# Substitutions in a nanobody against Hsp15

The target is heat shock protein Hsp15 from Rhodobacterales.

Target sequence: MARRAKKGGGTAAPNQNGSPDEDTDSPDSCRIDKWLFYTRFFKTRSLATEMITKGRLRINGQRQPKPGHAVRPGDTLTFPMAKETRVIRVGSIATRRGPAAEAQSHYTDLAPPPDATLSPLE

Starting nanobody, numbered sequentially rather than by an antibody scheme: QVQLVESGGGLVQAGGSLRLSCAASGSLGRVYIMGWYRQAPGKQRELVAAIIGNIVLNYADSVKGRFTLSRDNAKNTVYLQMNSLKPEDTAVYYCNVDTDEEYWGQGTQVTVSS

Here is the predicted structure of the unmutated complex.
Amino acid sequence: MARRAKKGGGTAAPNQNGSPDEDTDSPDSCRIDKWLFYTRFFKTRSLATEMITKGRLRINGQRQPKPGHAVRPGDTLTFPMAKETRVIRVGSIATRRGPAAEAQSHYTDLAPPPDATLSPLE
Amino acid sequence: QVQLVESGGGLVQAGGSLRLSCAASGSLGRVYIMGWYRQAPGKQRELVAAIIGNIVLNYADSVKGRFTLSRDNAKNTVYLQMNSLKPEDTAVYYCNVDTDEEYWGQGTQVTVSS
Repeated sequence: MARRAKKGGGTAAPNQNGSPDEDTDSPDSCRIDKWLFYTRFFKTRSLATEMITKGRLRINGQRQPKPGHAVRPGDTLTFPMAKETRVIRVGSIATRRGPAAEAQSHYTDLAPPPDATLSPLE
Repeated sequence: QVQLVESGGGLVQAGGSLRLSCAASGSLGRVYIMGWYRQAPGKQRELVAAIIGNIVLNYADSVKGRFTLSRDNAKNTVYLQMNSLKPEDTAVYYCNVDTDEEYWGQGTQVTVSS
């Protein structure tokens, strides 16, 4: 999983000095707006960014309005989608926007919507 | 349209225990976060612990192993059990409920004397 081919390839190396940079991807973190787009919760990165800057995203229970904030495996995300609030445990850092099955492999849905037949991914 | 009732604060000696509670009522919806923040004099308000459903989302590092957050979902009430209290835990503790809107309790003073 950590060696999955990434579109950007050249920035896959860990952050320098082990210190995270919110604008730099690594095997253990990436920007939350990118992650939400790659995992198909939002159809575009701009839609994810808009939700975040409006203050609608919580990471581990705390509002996070910075779309470049780093997300890591183990984080719990809470955010609105259409008619339902989603509660998502991050499992791994997605490196591309792949098919729905690949996207779903990166997280656990901790509060699945009551109507699973209409549970949209963007 | 959400009401919060906090209780359980007070004065206690270092090493003691307190239990805070916060009961939420009103238009909560299906999915909402409940938790506790605290603010010491001259400091920013910080998250202490938060829970959604029966899943604890986080504890502040400074309280891990000493504080336990739990929830009675039938009563929409959260409890913060605070053990092995230290003077550094002295703060106003605020219940927080996050739905589509954010709600705050009035705050309850916790004072830990050395």

All structures and binding outcomes here are predicted, not measured.

## Round 1: leucine 57 to lysine

Swapped into the starting design, our first parent, lysine 57 is predicted to impair binding. The original leucine, in the binder's CDR2 loop, rests against target Thr76. With lysine, no reliable pose emerges, suggesting that this spot prefers a nonpolar side chain. Leucine stays.

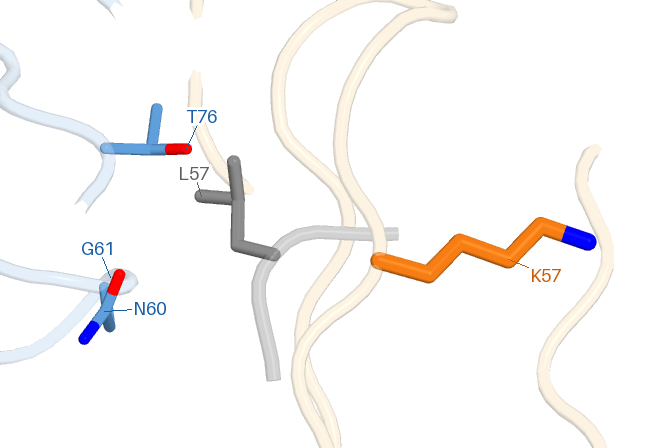
Leucine 57 to lysine, overlaid on the parent's pose, with the old side chain gray, the new one orange, and target Asn60, Gly61 and Thr76 blue. Throughout, dashed lines are the polar contacts of just the one model drawn; the text goes by what most predictions agree on, which may be fewer bonds.

## Round 2: valine 56 to isoleucine

With isoleucine 56, predicted binding improves over the parent. Neither side chain at this CDR2 position touches the target consistently, but neighbouring binder Leu57 gains contact with target Gly61. The extra carbon may act indirectly, by adjusting the loop. This variant becomes the parent.

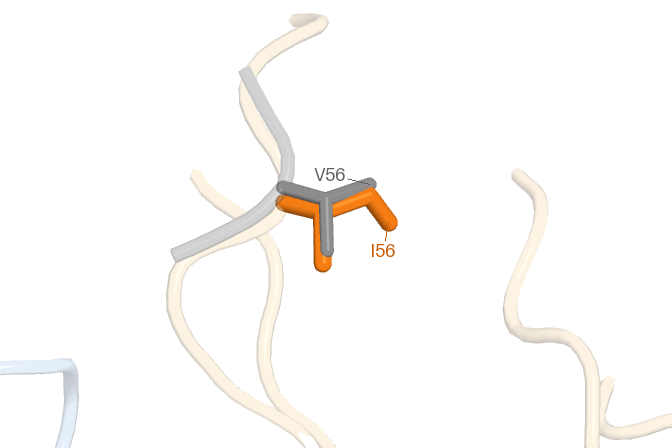
Valine 56 to isoleucine, with no target residue near enough to draw.

## Round 3: tyrosine 32 to phenylalanine, threonine 99 to serine, glutamate 102 to glutamine

This variant's engagement with the target likely intensifies greatly. Position 32, in CDR1, has no stable contact before or after. In CDR3, Ser99 forms backbone hydrogen bonds to target Arg58 and Arg63, which threonine lacked. Glu102 had salt bridges to both arginines, whereas Gln102 only grazes Arg63. The pose shifts, and binder Leu57 loses contact with target Asn60.

Giving up salt bridges can evidently accompany a gain, though this round cannot credit any one substitution. All three carry forward.

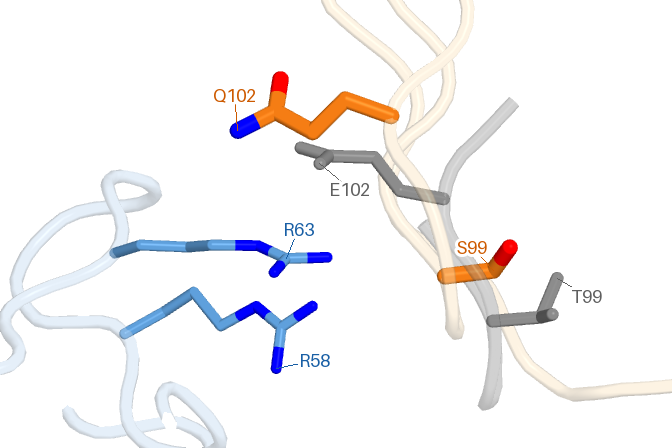
Glutamate 102 to glutamine and threonine 99 to serine, with target Arg58 and Arg63.

## Round 4: isoleucine 33 to leucine

In silico, leucine 33 should lower affinity sharply. Both isomers lie against target Arg58 from CDR1, but the pose moves. Binder Arg30, Val31 and Tyr37 gain contacts with target Pro112, Ala111 and Arg58, respectively, while binder Ser99 loses its bond to Arg58. Isoleucine's particular shape may help seat that arginine against CDR3, and the parent keeps it.

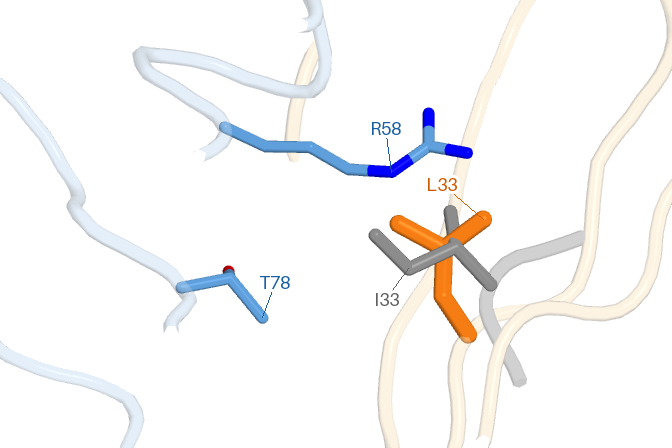
Isoleucine 33 to leucine, with target Arg58 and Thr78.

## Round 5: isoleucine 33 to threonine, leucine 57 to isoleucine, asparagine 58 to tyrosine

With these substitutions, the binder likely ranks far below the parent. In the parent, Ile33 touches target Arg58, Leu57 touches target Gly61, and Asn58 hydrogen-bonds to the backbone of target Asn60. The variant has no dependable pose, and with three contacts altered together, the cause cannot be assigned. None is kept.

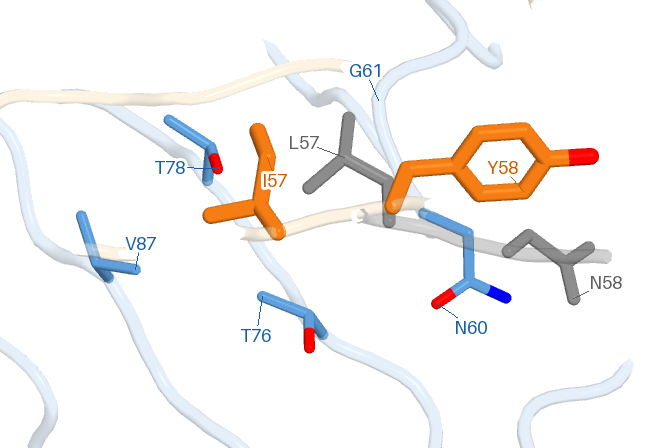
Leucine 57 to isoleucine and asparagine 58 to tyrosine, with target Asn60, Gly61, Thr76, Thr78 and Val87.

## Round 6: serine 99 to threonine

Predicted binding of the threonine 99 variant is on par with the parent's. Its backbone still bonds to target Arg58, though no longer to Arg63. This reversal suggests that the gain in round 3 owes more to Phe32, Gln102 or both than to serine. The parent retains Ser99.

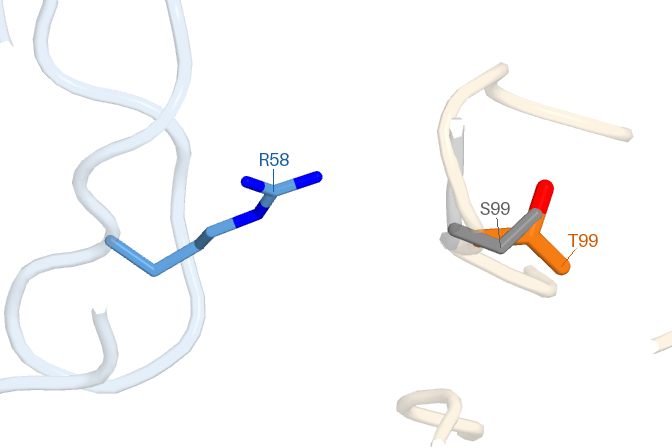
Serine 99 to threonine, with target Arg58.

## Round 7: asparagine 58 to leucine

Placed in the parent, leucine 58 severely impairs modelled binding. The CDR2 asparagine sits against target Asn60 and hydrogen-bonds to its backbone. Leucine is similar in size but lacks the amide, and only brushes Asn60 in a shifted pose. The missing hydrogen bond is a plausible cause, and asparagine stays.

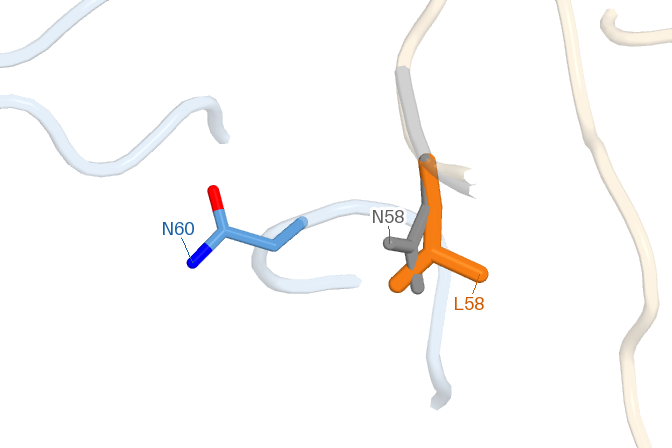
Asparagine 58 to leucine beside target Asn60, with the parent overlaid on the new pose.

## Round 8: isoleucine 33 to proline

With proline 33, predicted binding deteriorates greatly. Proline still contacts target Arg58, and binder Asp98 gains packing there, but binder Ser99 loses its bond to that arginine, as in round 4. Merely touching Arg58 seems insufficient without the surrounding geometry. Proline is discarded.

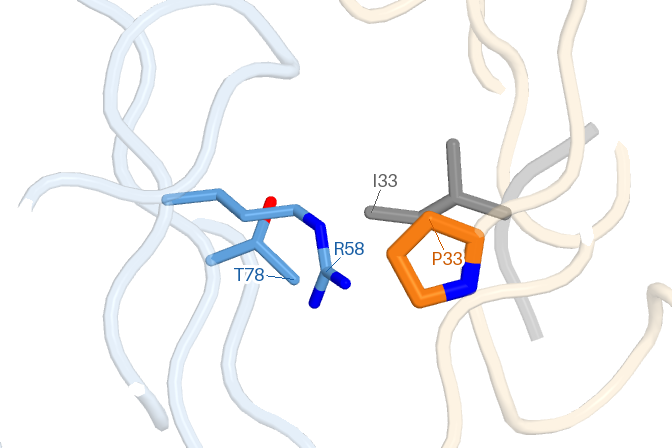
Isoleucine 33 to proline, with target Arg58 and Thr78.

## Round 9: isoleucine 55 to leucine

The leucine 55 variant's engagement likely intensifies. In CDR2, isoleucine nestled against target Val87, Leu110 and Ala111, while leucine only skims Thr76 and Leu110 as the pose shifts. These lighter contacts do not explain the gain, although the rest of the binder may settle better. This variant becomes the parent.

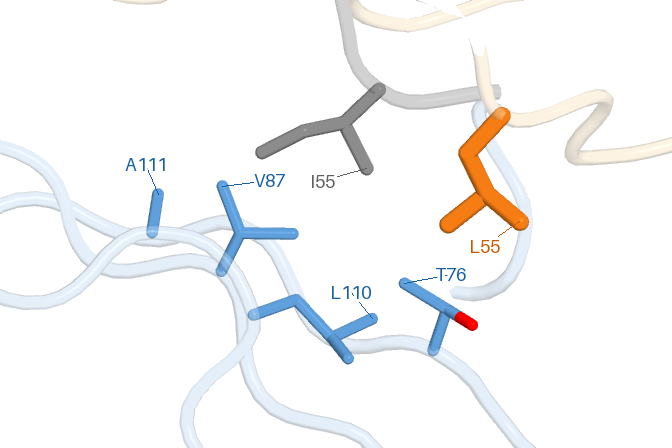
Isoleucine 55 to leucine, with target Thr76, Val87, Leu110 and Ala111.

## Round 10: leucine 57 to asparagine

Computationally, asparagine 57 should lower affinity steeply. Leu57 now covers target Asn60, Gly61 and Thr76, and the variant cannot be placed with confidence. Even polar residues offer carbon surfaces for packing, which a polar amide probably covers less favorably than leucine. The parent stands.

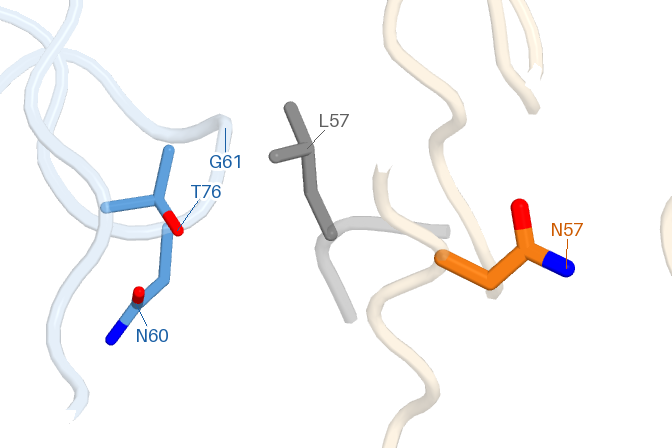
Leucine 57 to asparagine, overlaid on the parent's pose, with target Asn60, Gly61 and Thr76.

## Round 11: aspartate 100 to leucine

With leucine 100, the binder likely ranks far below the parent. The CDR3 aspartate hardly reaches target Arg63, whereas leucine contacts target Glu84 and bonds through its backbone to target Arg56. In the shifted pose, binder Arg30 and Val31 also gain contacts, but Ser99 and Gln102 let go of target Arg58 and Arg63, respectively. The additions apparently cannot repay those losses, and aspartate stays.

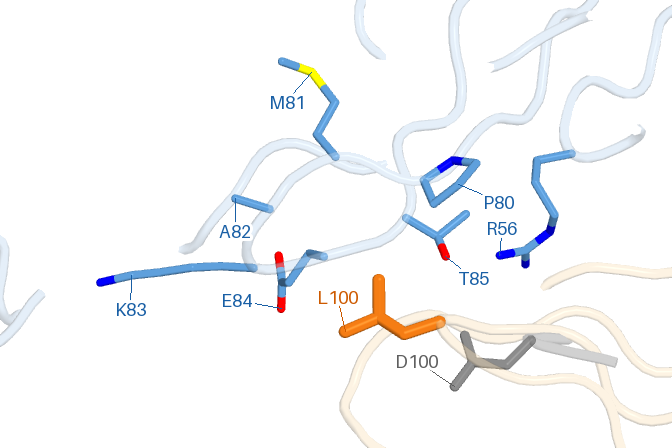
Aspartate 100 to leucine, with target Arg56 and Pro80 through Thr85.

## Round 12: valine 31 to alanine, leucine 57 to aspartate, aspartate 98 to glycine

This variant's computed binding is much weaker than the parent's, with no trustworthy pose. Alanine shortens the CDR1 side chain that met target Thr85, aspartate puts charge where Leu57 packed, and glycine removes the CDR3 salt bridges to target Arg58 and Arg63. Any could contribute, and all are dropped.

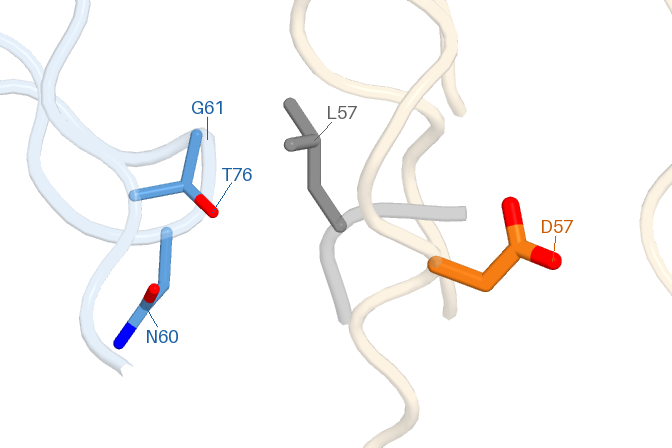
Leucine 57 to aspartate, overlaid on the parent's pose, with target Asn60, Gly61 and Thr76.

## Round 13: serine 99 to valine

Swapped into the parent, valine 99 leaves predicted binding about the same. The hydrogen bond to target Arg58 survives. It comes from the binder's backbone, which probably explains why serine, threonine and valine all serve. Serine remains in the parent.

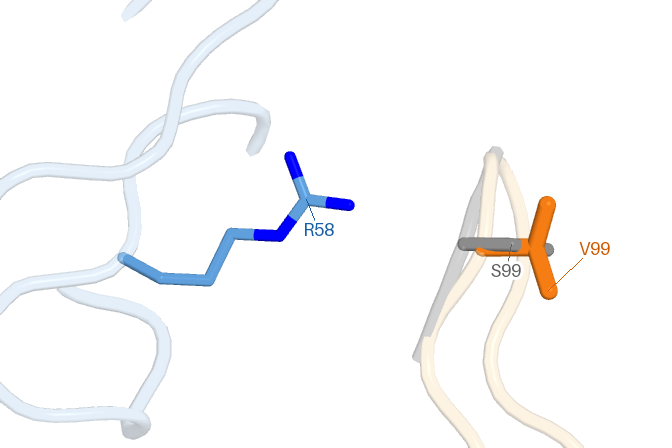
Serine 99 to valine, with target Arg58.

## Round 14: leucine 55 to phenylalanine

With phenylalanine 55, modelled binding deteriorates. The ring presses on target Leu110, which leucine only grazed. Both isoleucine and phenylalanine thus make more contact here yet fare worse, suggesting that shape matters more than the amount of packing. Leucine stays.

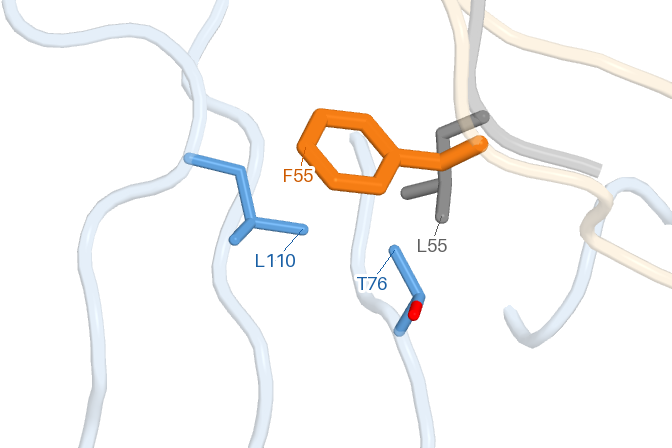
Leucine 55 to phenylalanine, with target Thr76 and Leu110.

## Round 15: leucine 55 to proline, serine 99 to phenylalanine, glutamate 101 to aspartate

This variant's engagement likely fades badly, and its pose is uncertain. In the parent, Leu55 lightly touches target Thr76 and Leu110, Ser99 bonds to target Arg58, and Glu101 brushes target Arg63. Proline might distort CDR2, or phenylalanine might crowd Arg58, but the effects cannot be separated. None carries forward.

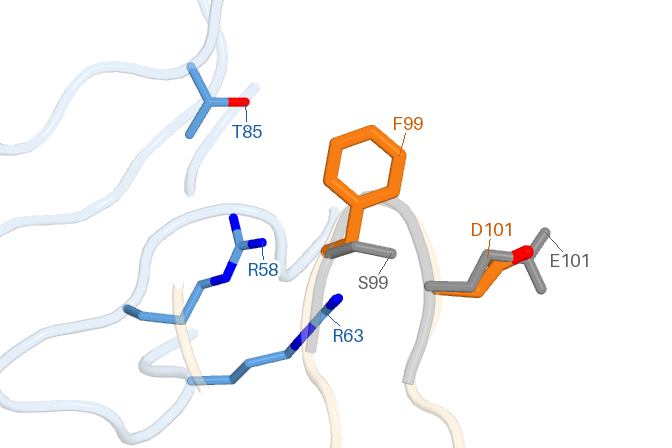
Serine 99 to phenylalanine and glutamate 101 to aspartate, overlaid on the parent's pose, with target Arg58, Arg63 and Thr85.

## Round 16: leucine 57 to aspartate

In silico, aspartate 57 alone should lower affinity drastically. No convincing pose replaces the one in which leucine covered target Asn60, Gly61 and Thr76. As with lysine and asparagine, stripping water from a polar group probably costs too much here. This substitution could by itself account for round 12, and it is rejected.

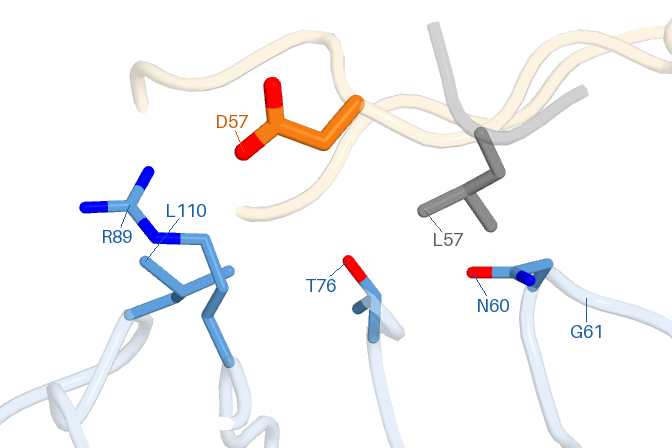
Leucine 57 to aspartate, with target Asn60, Gly61, Thr76, Arg89 and Leu110.

## Round 17: aspartate 98 to asparagine

With asparagine 98, the binder likely ranks far below the parent. The amide preserves aspartate's shape but removes its charge. The salt bridges to target Arg58 and Arg63 vanish, and the binder adopts a different pose, with Asn98 bonding to the backbone of target Leu110. The negative charge appears to anchor the interface, and aspartate stays.

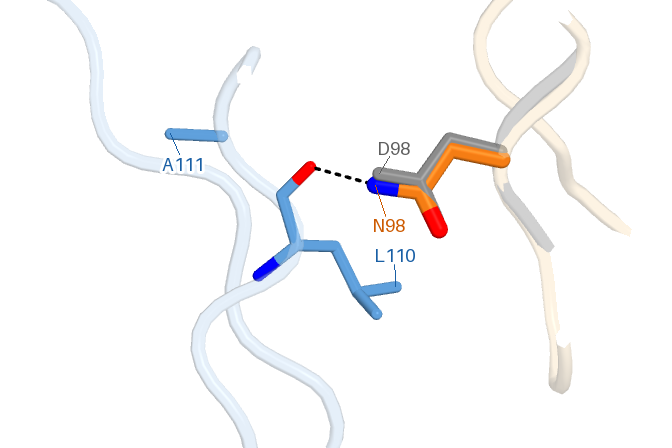
Aspartate 98 to asparagine near target Leu110 and Ala111, with the parent overlaid on the new pose.

## Round 18: valine 31 to threonine, asparagine 58 to histidine, glutamine 102 to leucine

Binding of this variant is predicted to be much weaker than the parent's. Thr31 keeps contact with target Thr85 and adds a hydrogen bond to Glu84. His58 keeps the bond to target Asn60 and adds contacts with Gly61 and Gln62, while Leu102 scarcely reaches target Arg63.

As the pose shifts, binder Leu57 leaves target Gly61 and Thr76, and binder Ser99 releases target Arg58. Those losses may outweigh the gains, though no single substitution can be blamed. The parent stands.

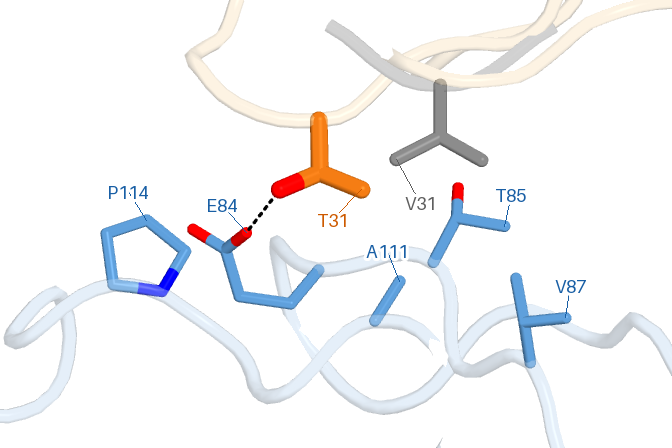
Valine 31 to threonine, with target Glu84, Thr85, Val87, Ala111 and Pro114.

## Round 19: valine 31 to leucine, isoleucine 52 to valine, serine 99 to arginine

Introduced together, these substitutions strongly impair predicted binding. Leu31 still meets target Thr85, adding a backbone hydrogen bond, and Val52 in CDR2 still meets target Val87. Arg99, however, loses the bond to target Arg58, and binder Leu57 slips off target Thr76 as the pose moves. Repulsion between arginines is plausible but not isolated here. All three are discarded.

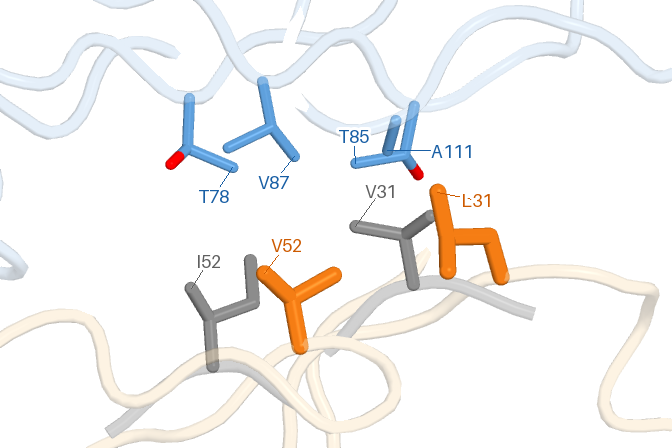
Valine 31 to leucine and isoleucine 52 to valine, with target Thr78, Thr85, Val87 and Ala111.

## The resulting design

The best design comes from round 9. It has a confidently modelled interface and is predicted to bind far better than the start. It carries tyrosine 32 to phenylalanine, isoleucine 55 to leucine, valine 56 to isoleucine, threonine 99 to serine and glutamate 102 to glutamine.

Final sequence: QVQLVESGGGLVQAGGSLRLSCAASGSLGRVFIMGWYRQAPGKQRELVAAIIGNLILNYADSVKGRFTLSRDNAKNTVYLQMNSLKPEDTAVYYCNVDSDEQYWGQGTQVTVSS

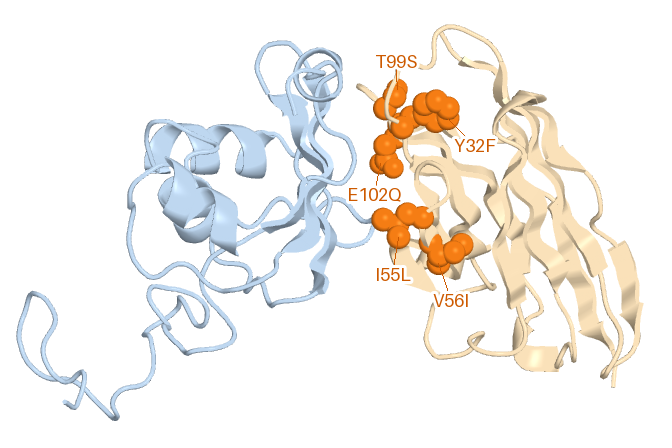
The final complex, with the target pale blue, the binder pale orange and side chains that differ from the start as orange spheres.

## What this target wants from a binder

The predictions favor a binder organized around target Arg58 and Arg63. On the binder, that means a negative charge at 98, isoleucine at 33, and a small residue at 99 whose backbone can bond to Arg58. Neutral Gln102 is favored together with Phe32, though their contributions remain unseparated.

In CDR2, they favor nonpolar Leu57 over target Asn60, Gly61 and Thr76, with binder Asn58 bonding to the backbone of Asn60. Binder Leu55 and Ile56 seem to help indirectly. Binder Val31, Ile52 and framework Leu47 add packing against target Thr85, Val87 and Gln62, respectively, but none is tested alone.

The predictions argue against polar or charged residues at binder position 57, a neutral residue at 98, leucine or proline at 33, leucine at 58 or 100, and phenylalanine at 55. They also discourage gaining contacts elsewhere at the expense of the hold on target Arg58.